The target is a putative peptidoglycan binding protein from Kitasatospora, or possibly one domain of it. The site consists mostly of loops and is rich in aromatic side chains.

Target sequence: MSRVFRVIAATALAVSGLWIGTAQASAASLPTCTKQDFFFYKPVADNGSDSCIMGYGNQGDGVVALQRALAQCNNIFIGVDGIYGSETKSAVVQIQRAAGITQDGVYGPNTRSHMHFLYIGGSTPYCI

Starting minibinder, 71 residues: QSLEEIMEELLRLRKIAMPEVDFDALRGMEPRDFIHEVGKHLKKLGPSDLSQKILDVFDKYIERYVKDLNQ

Predicted structure:
């Protein structure tokens, strides 16, 4: 077997490695959720976008909004301390399991689409 | 007044207030998705009589949506 055949096999592996590398770079573009939405107990980024992520170790008002949503509209009664710890991670996994999506314990747009949020913009609150 | 009629009133008022935003893309959304998507745009409203009317119509849409779920 010549050196040329080994280079061809390495090229095939490099193609697979390229997909892994490019997927990682593309997937890492979403900002952290840092705030609560104006109309809902819903996490948003600094720019107001609800296309944002949080995971184990995150802290702040975005985590407070998530914890409020879990308790108020998603029947998972956890403390609201603004700390994405083991309890909050486990609650997110429960949502993900019930939804039949990846159970990575990371809050993001896919998990958000399977949750309900308390509307606080009017005189009567509703879970939407 | 039906959900669709309230939606059309809301989109008409929004087009007056924010003519650069393409609100036609919002037609055909499921009502829940429409509520959340419109809410993102309403954050940008400054205080005005028009802005308050838009917020009142948005609240009316949400109330009707909830009423329809309970029927």
């Amino acid at each position: 077997m010549s050196r040329v055949f080994r280079v061809i096999a390495a090229t095939a592996l490099a193609v697979s490695g390229l997909w892994i590398g490019t997927a990682q770079a593309s997937a890492a573009s979403l900002p952290t959720c840092t705030k609560q939405d104006f109309f809902f107990y819903k996490p948003v980024a600094d720019n107001g976008s609800d296309s944002c992520i949080m995971g184990y170790g995150n802290q702040g008002d975005g985590v407070v909004a998530l914890q409020r949503a879990l308790a108020q509209c998603n029947n998972i009664f956890i403390g609201v301390d603004g700390i994405y710890g083991s309890e909050t991670k486990s609650a997110v996994v429960q949502i993900q399991r019930a939804a039949g999506i990846t159970q990575d314990g990371v809050y993001g747009p896919n998990t958000r689409s399977h949750m309900h949020f308390l509307y606080i913009g009017g005189s009567t609150p509703y879970c939407i | 007044q039906s959900l669709e009629e309230i939606m059309e009133e809301l989109l008409r008022l929004r087009k007056i207030a924010m003519p650069e935003v393409d609100f036609d893309a919002l037609r055909g959304m499921e009502p829940r998705d429409f509520i959340h998507e419109v809410g993102k745009h309403l954050k940008k409203l400054g205080p005005s009589d028009l802005s308050q009317k838009i917020l009142d119509v948005f609240d009316k849409y949400i109330e009707r949506y909830v009423k329809d779920l309970n029927q």

The binder's second and third helices face target residues that include F39, F40, Y119, Y126 and the terminal I128. All structures and outcomes here come from computation, not from binding measurements. Each step mutates the incumbent, the best design so far.

## Step 1: R32K+V66M

R32K+V66M decreases predicted affinity. Like the arginine, binder K32 hydrogen bonds to the target's M115 backbone and touches I128. Binder M66 keeps target Y126 and reaches I128, while binder Y65 loses its contact there. Other contacts form nearby, so the decline has no clear structural explanation.

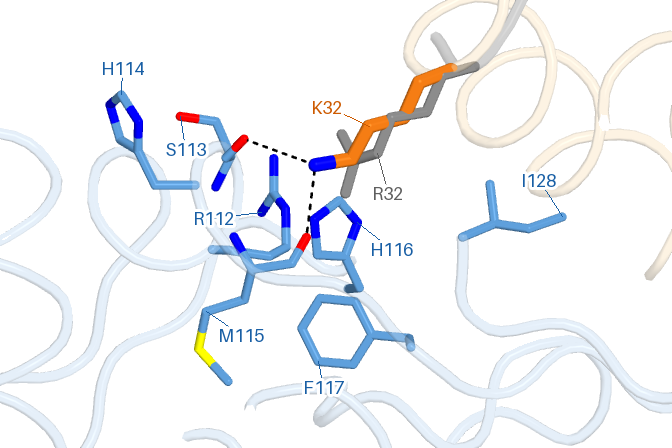
R32K near target M115 and I128, with the old side chain gray, the new one orange and target residues blue. Only one of the repeated predictions is pictured each time, with dashes for its possible hydrogen bonds; some don't hold up in repeat predictions, and the text doesn't count them.

## Step 2: R32L+K40N

With R32L+K40N, predicted binding is much weaker, and the binder cannot be placed reliably. Leucine cannot make the side-chain hydrogen bond to target M115, and neutral asparagine cannot keep the salt bridge to target D50. Either loss on helix 2 could contribute.

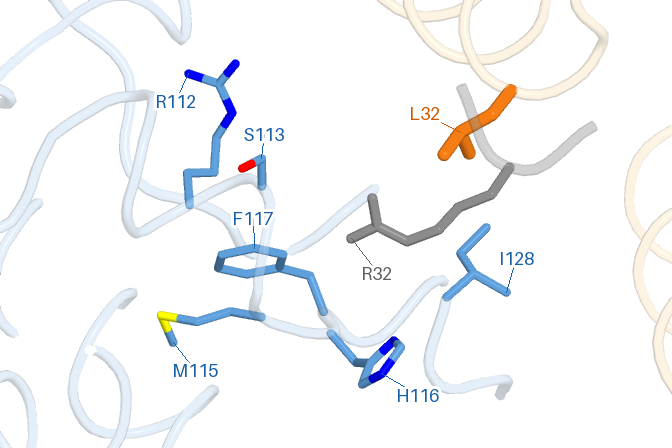
R32L beside target M115, H116 and I128.

## Step 3: I35Q+E63D

I35Q+E63D ranks far lower and gives no dependable complex. In the incumbent, I35 of helix 2 sits against target F40 and I128, and E63 of helix 3 against Y126. Glutamine probably suits that hydrophobic patch poorly, though the shorter aspartate may also matter.

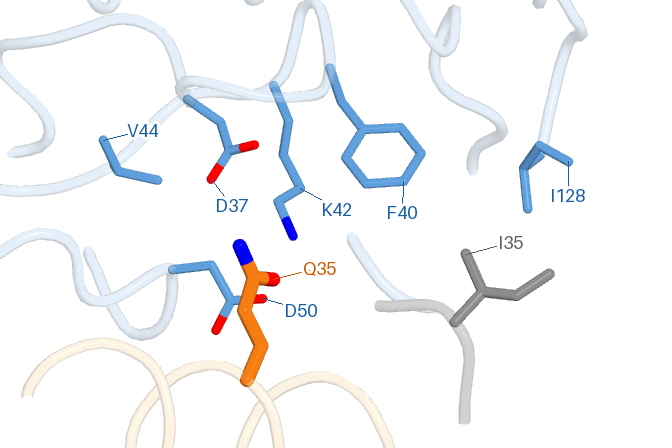
I35Q overlaid on the incumbent's pose, near target F40 and I128.

## Step 4: D59Y+V66D

D59Y+V66D is a much poorer predicted binder, with an uncertain position on the target. On helix 3, a bulky ring replaces the carboxylate that hydrogen bonds to target Y119, and a charge replaces the valine lying against Y126. Both are plausible costs.

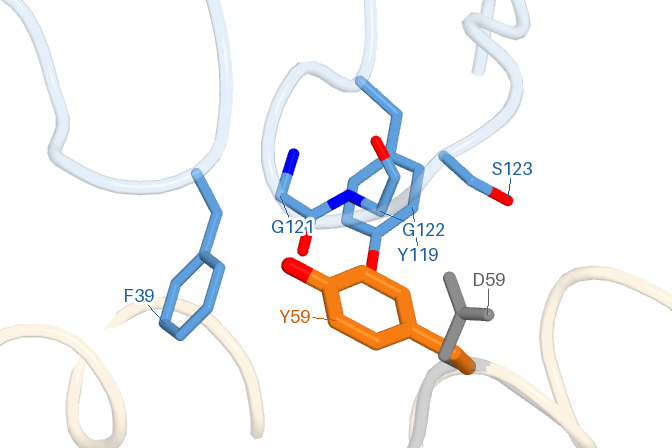
D59Y superimposed on the incumbent's pose, beside target Y119 and G121.

## Step 5: R32K+E63S

R32K+E63S leaves predicted affinity essentially unchanged and is not adopted. Lysine again preserves the contacts with target M115 and I128, while serine only grazes Y126. This suggests that packing by binder E63 is dispensable, and that V66M is the likelier cost in step 1.

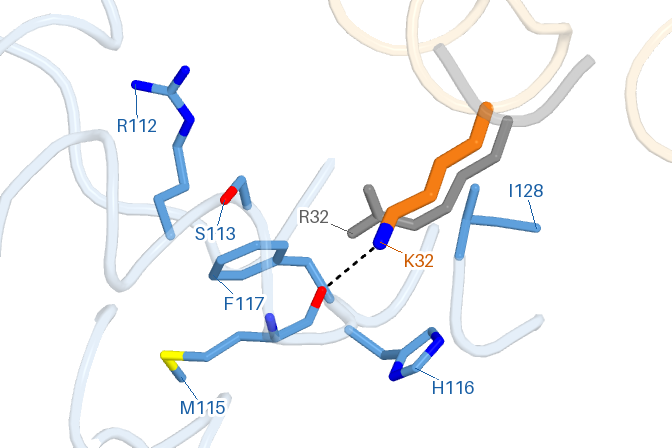
R32K with target M115, F117 and I128.

## Step 6: I35N+V66A

Predicted affinity decreases sharply with I35N+V66A, and no reliable binding mode emerges. Asparagine puts a polar group where isoleucine meets target F40 and I128, and alanine offers Y126 less surface than valine does. Hydrophobic packing probably suffers on both helices.

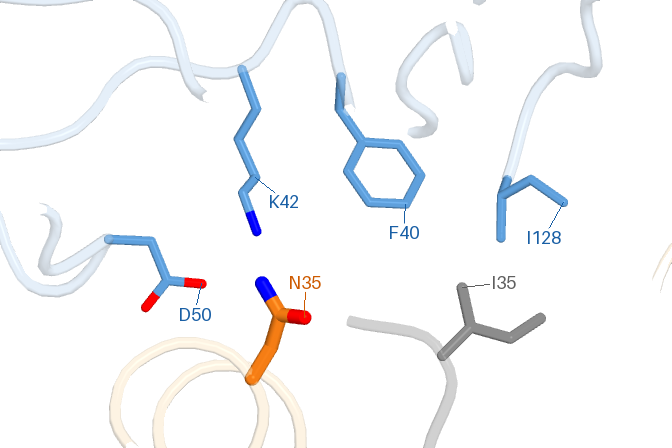
I35N laid over the incumbent's pose, near target F40 and I128.

## Step 7: H36F+D56E

H36F+D56E increases predicted affinity and replaces the starting design as incumbent. Binder H36 touches target F40 and F117 and hydrogen bonds to K42 and the I128 backbone; phenylalanine instead rests against F40, K42 and I128. Binder R32 now bonds to that backbone, I62 also reaches target I128, and binder K40 loses its packing against target D50.

Position 56 makes no lasting target contact in either form. The gain therefore probably comes from a nonpolar ring suiting this largely hydrophobic patch, although H36F is not tested alone.

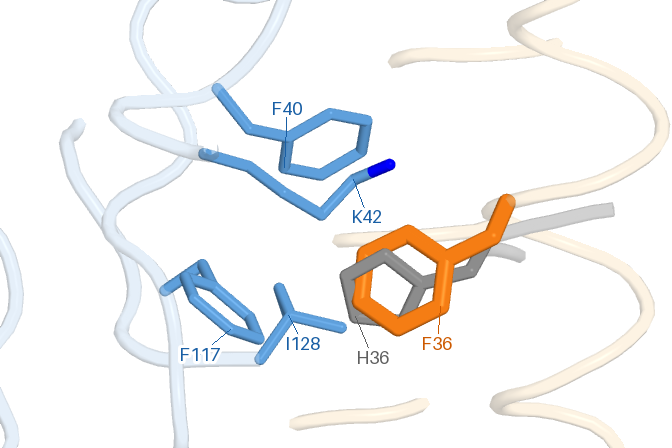
H36F among target F40, K42, F117 and I128.

## Step 8: I62Y+E63L

I62Y+E63L ranks far below the new incumbent, and its placement is unreliable. Binder I62 fits among target Y119, Y126 and I128, where tyrosine may be too large. Leucine also removes a charge beside Y126, and the effects cannot be separated.

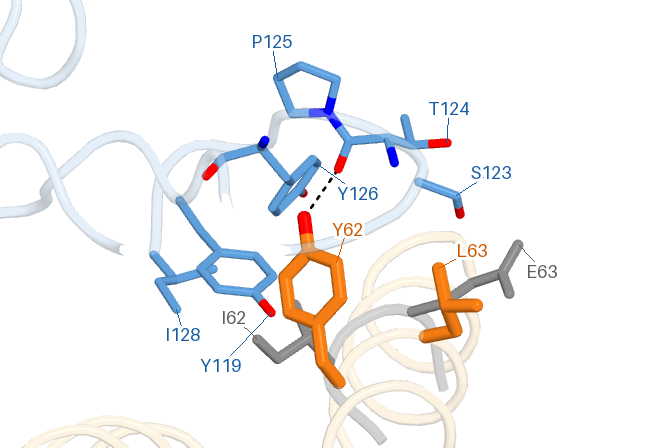
I62Y+E63L near target Y119, Y126 and I128.

## Step 9: D59F+E63D

Predicted binding is far weaker for D59F+E63D, with no well-defined complex. Phenylalanine cannot keep the hydrogen bond to target Y119, and aspartate shortens the side chain facing Y126. Since serine appears tolerated at binder position 63, D59F is the stronger suspect, although both variants carrying E63D fare badly.

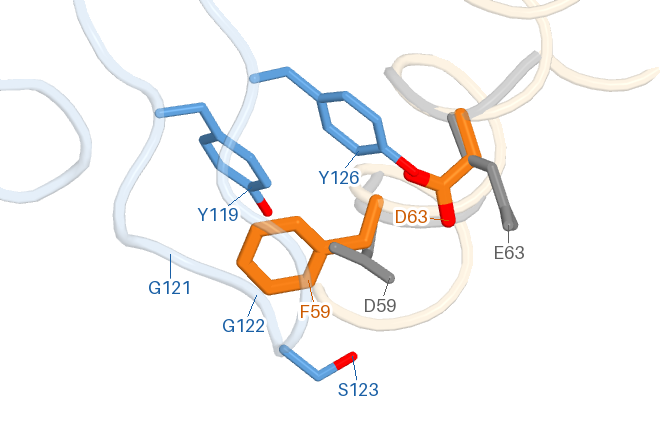
D59F+E63D overlaid on the incumbent's pose, with target Y119 and Y126.

## Step 10: I35M+F36Y

I35M+F36Y greatly decreases predicted affinity. Binder M35 retains target I128 but loses F40. Binder Y36 keeps the ring's contacts and adds a hydrogen bond to the I128 backbone. That bond does not rescue the pair, perhaps because branched isoleucine fits against F40 better than flexible methionine, or because the hydroxyl is costly to bury.

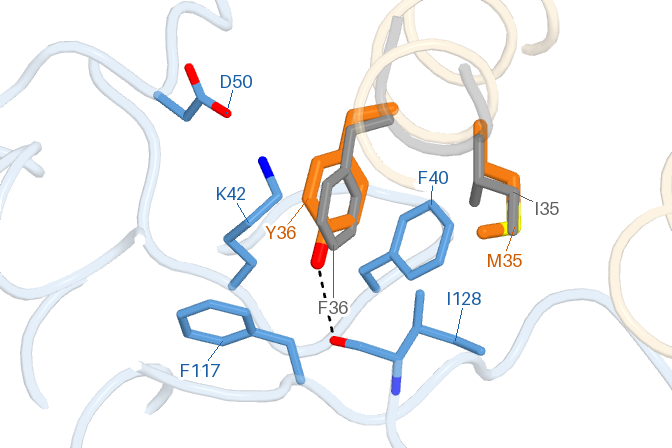
I35M+F36Y beside target F40, K42 and I128.

## Step 11: F36E+Y65M

F36E+Y65M makes a far poorer predicted binder whose orientation is unresolved. Glutamate brings a charge to the position facing target F40 and I128, and methionine replaces another ring touching I128. Lost aromatic packing probably outweighs any attraction between the glutamate and target K42.

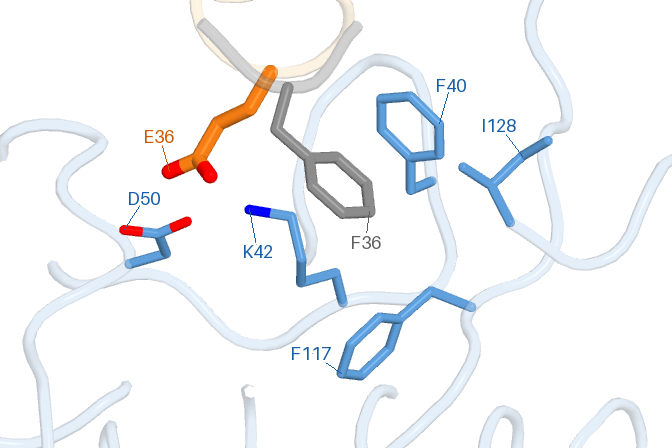
F36E superimposed on the incumbent's pose, near target F40, K42 and I128.

## Step 12: K43E+D59E

Predicted binding is stronger with K43E+D59E, and both mutations are carried forward. Binder E59 keeps the hydrogen bond to target Y119 and now also packs against it, plausibly through its extra methylene. Binder position 43 touches target F38 both before and after the charge reversal. The contacts point to D59E, but K43E may contribute.

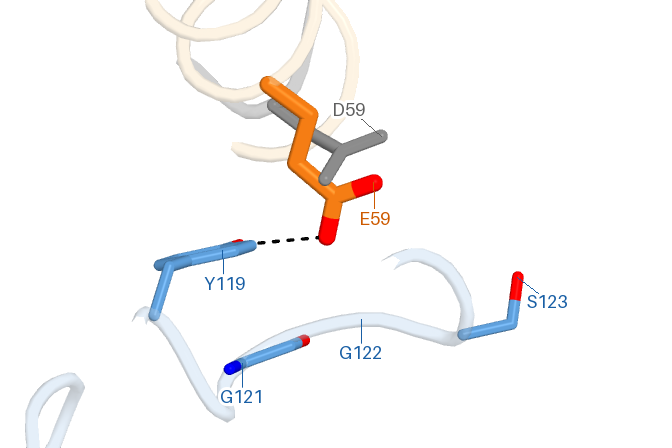
D59E next to target Y119, G121 and G122.

## Step 13: R14M+F58Y

R14M+F58Y ranks higher and becomes the incumbent. Binder position 14, in helix 1, has no persistent target contact as either residue, and Y58 lies against target F39 as the phenylalanine does. These contacts do not explain the gain or show which mutation supplies it.

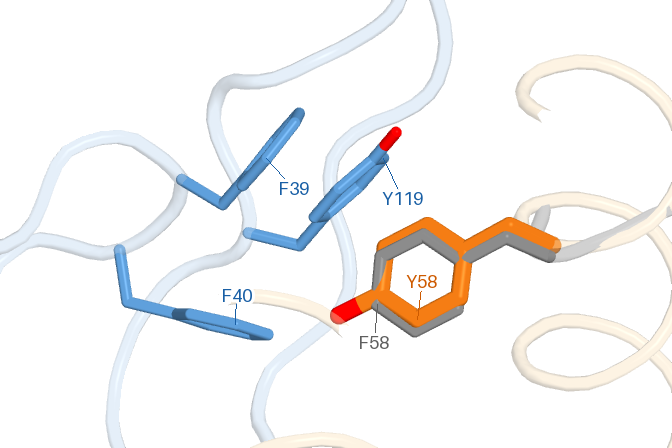
F58Y with target F39, F40 and Y119.

## Step 14: R32N+L42Y

R32N+L42Y is a poorer predicted binder. The short asparagine loses the hydrogen bonds to the target's M115 and I128 backbones and scarcely reaches I128, while tyrosine keeps leucine's contact with target F39. The binder shifts, and its F36 leaves target F40 and I128 for D37, V44 and D50. Losing the arginine's anchoring, adding bulk at position 42, or both could cause this movement.

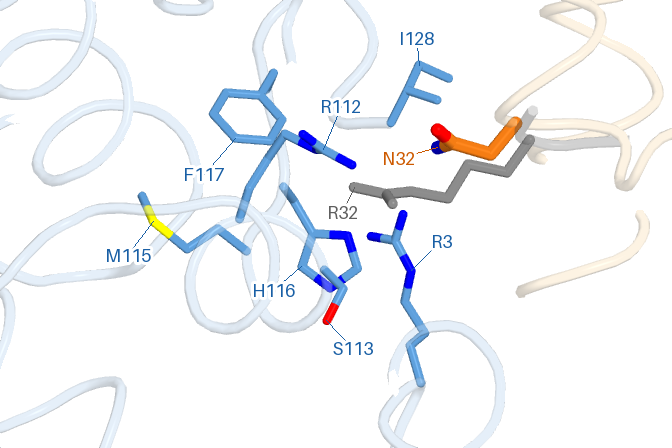
R32N near target M115, F117 and I128.

## Step 15: E59I+Y65N

E59I+Y65N decreases predicted affinity steeply, leaving the binding geometry uncertain. Isoleucine's side chain cannot hydrogen bond to target Y119, and the small, polar asparagine is probably a poor substitute for a ring against target I128.

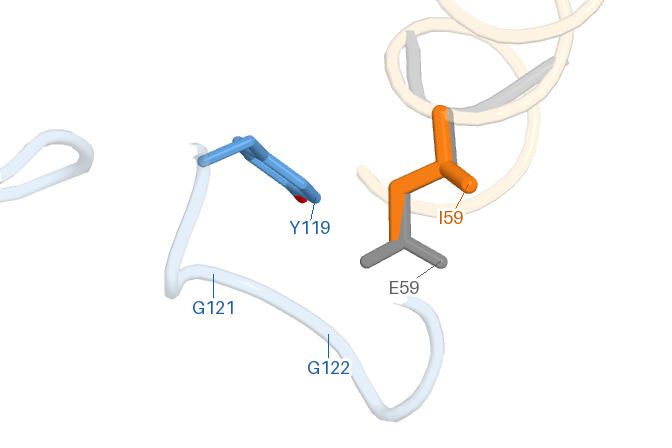
E59I laid over the incumbent's pose, beside target Y119, G121 and G122.

## Step 16: I35L+E59I

I35L+E59I ranks much lower, again without a trustworthy placement. The hydrogen bond partner of target Y119 is removed, as in step 15, which suggests a shared cause. Leucine remains hydrophobic, but its different branching may also fit target F40 and I128 less well.

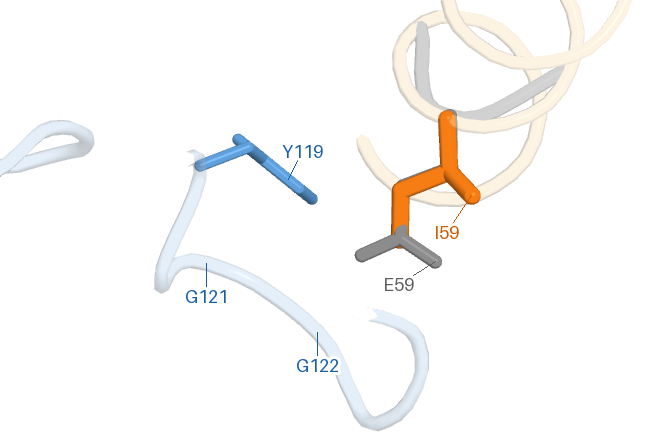
E59I from this variant on the incumbent's pose, with target Y119 and G122.

## Step 17: F36M+E63R

Predicted binding is weaker with F36M+E63R. Methionine holds target F40 and I128 but loses K42, while arginine still lies against target Y126. A flexible chain may cover the patch less fully than a ring, though the charge reversal could also be responsible.

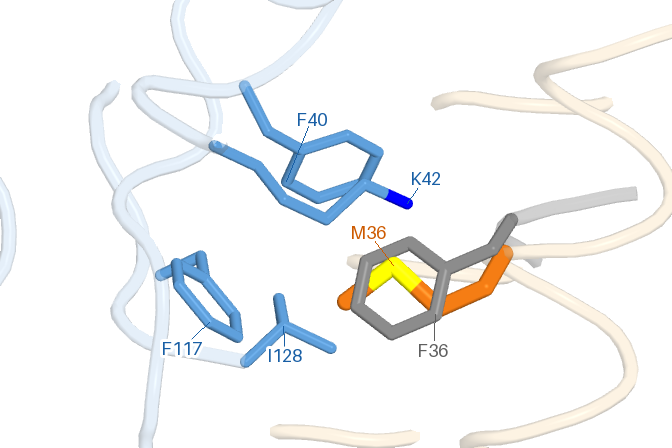
F36M among target F40, K42 and I128.

## Final design

The best design is the incumbent from step 13, carrying R14M+H36F+K43E+D56E+F58Y+D59E. It ranks far higher than the start, and its interface is predicted with confidence.

Final sequence: QSLEEIMEELLRLMKIAMPEVDFDALRGMEPRDFIFEVGKHLEKLGPSDLSQKILEVYEKYIERYVKDLNQ

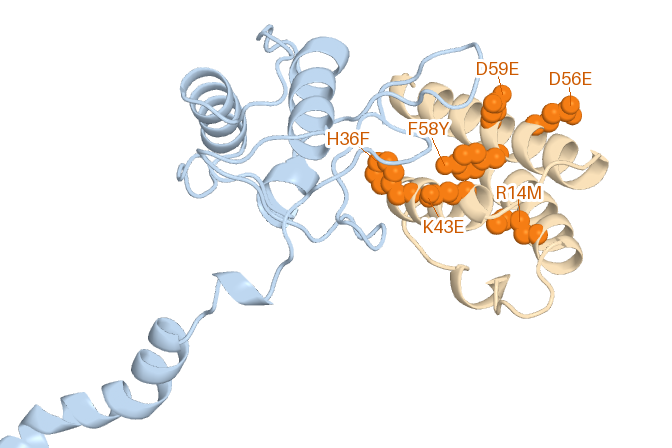
The final complex, with the target pale blue, the binder pale orange and side chains that differ from the start as orange spheres.

## What the target wants from a binder

The predictions favor hydrophobic packing across helices 2 and 3, supported by specific hydrogen bonds. Because mutations come in pairs, preferences at single positions are inferences.

On binder helix 2, they favor a long hydrogen bond donor at 32, arginine or probably lysine, to reach the target's M115 backbone. Isoleucine at 35 and phenylalanine at 36 cover target F40 and I128. Binder L42, with L55 and Y58 from helix 3, covers target F39.

On helix 3, they favor glutamate at 59, which both bonds to and packs against target Y119. Binder I62, Y65 and V66 supply nonpolar surface for the target's Y126 and I128 region, while position 63 appears to tolerate serine.

The predictions disfavor variants with short side chains at binder position 32, polar or reshaped ones at 35, an acid at 36 or 66, aromatic or aliphatic replacements at 59, added bulk at 62, or loss of the ring at 65.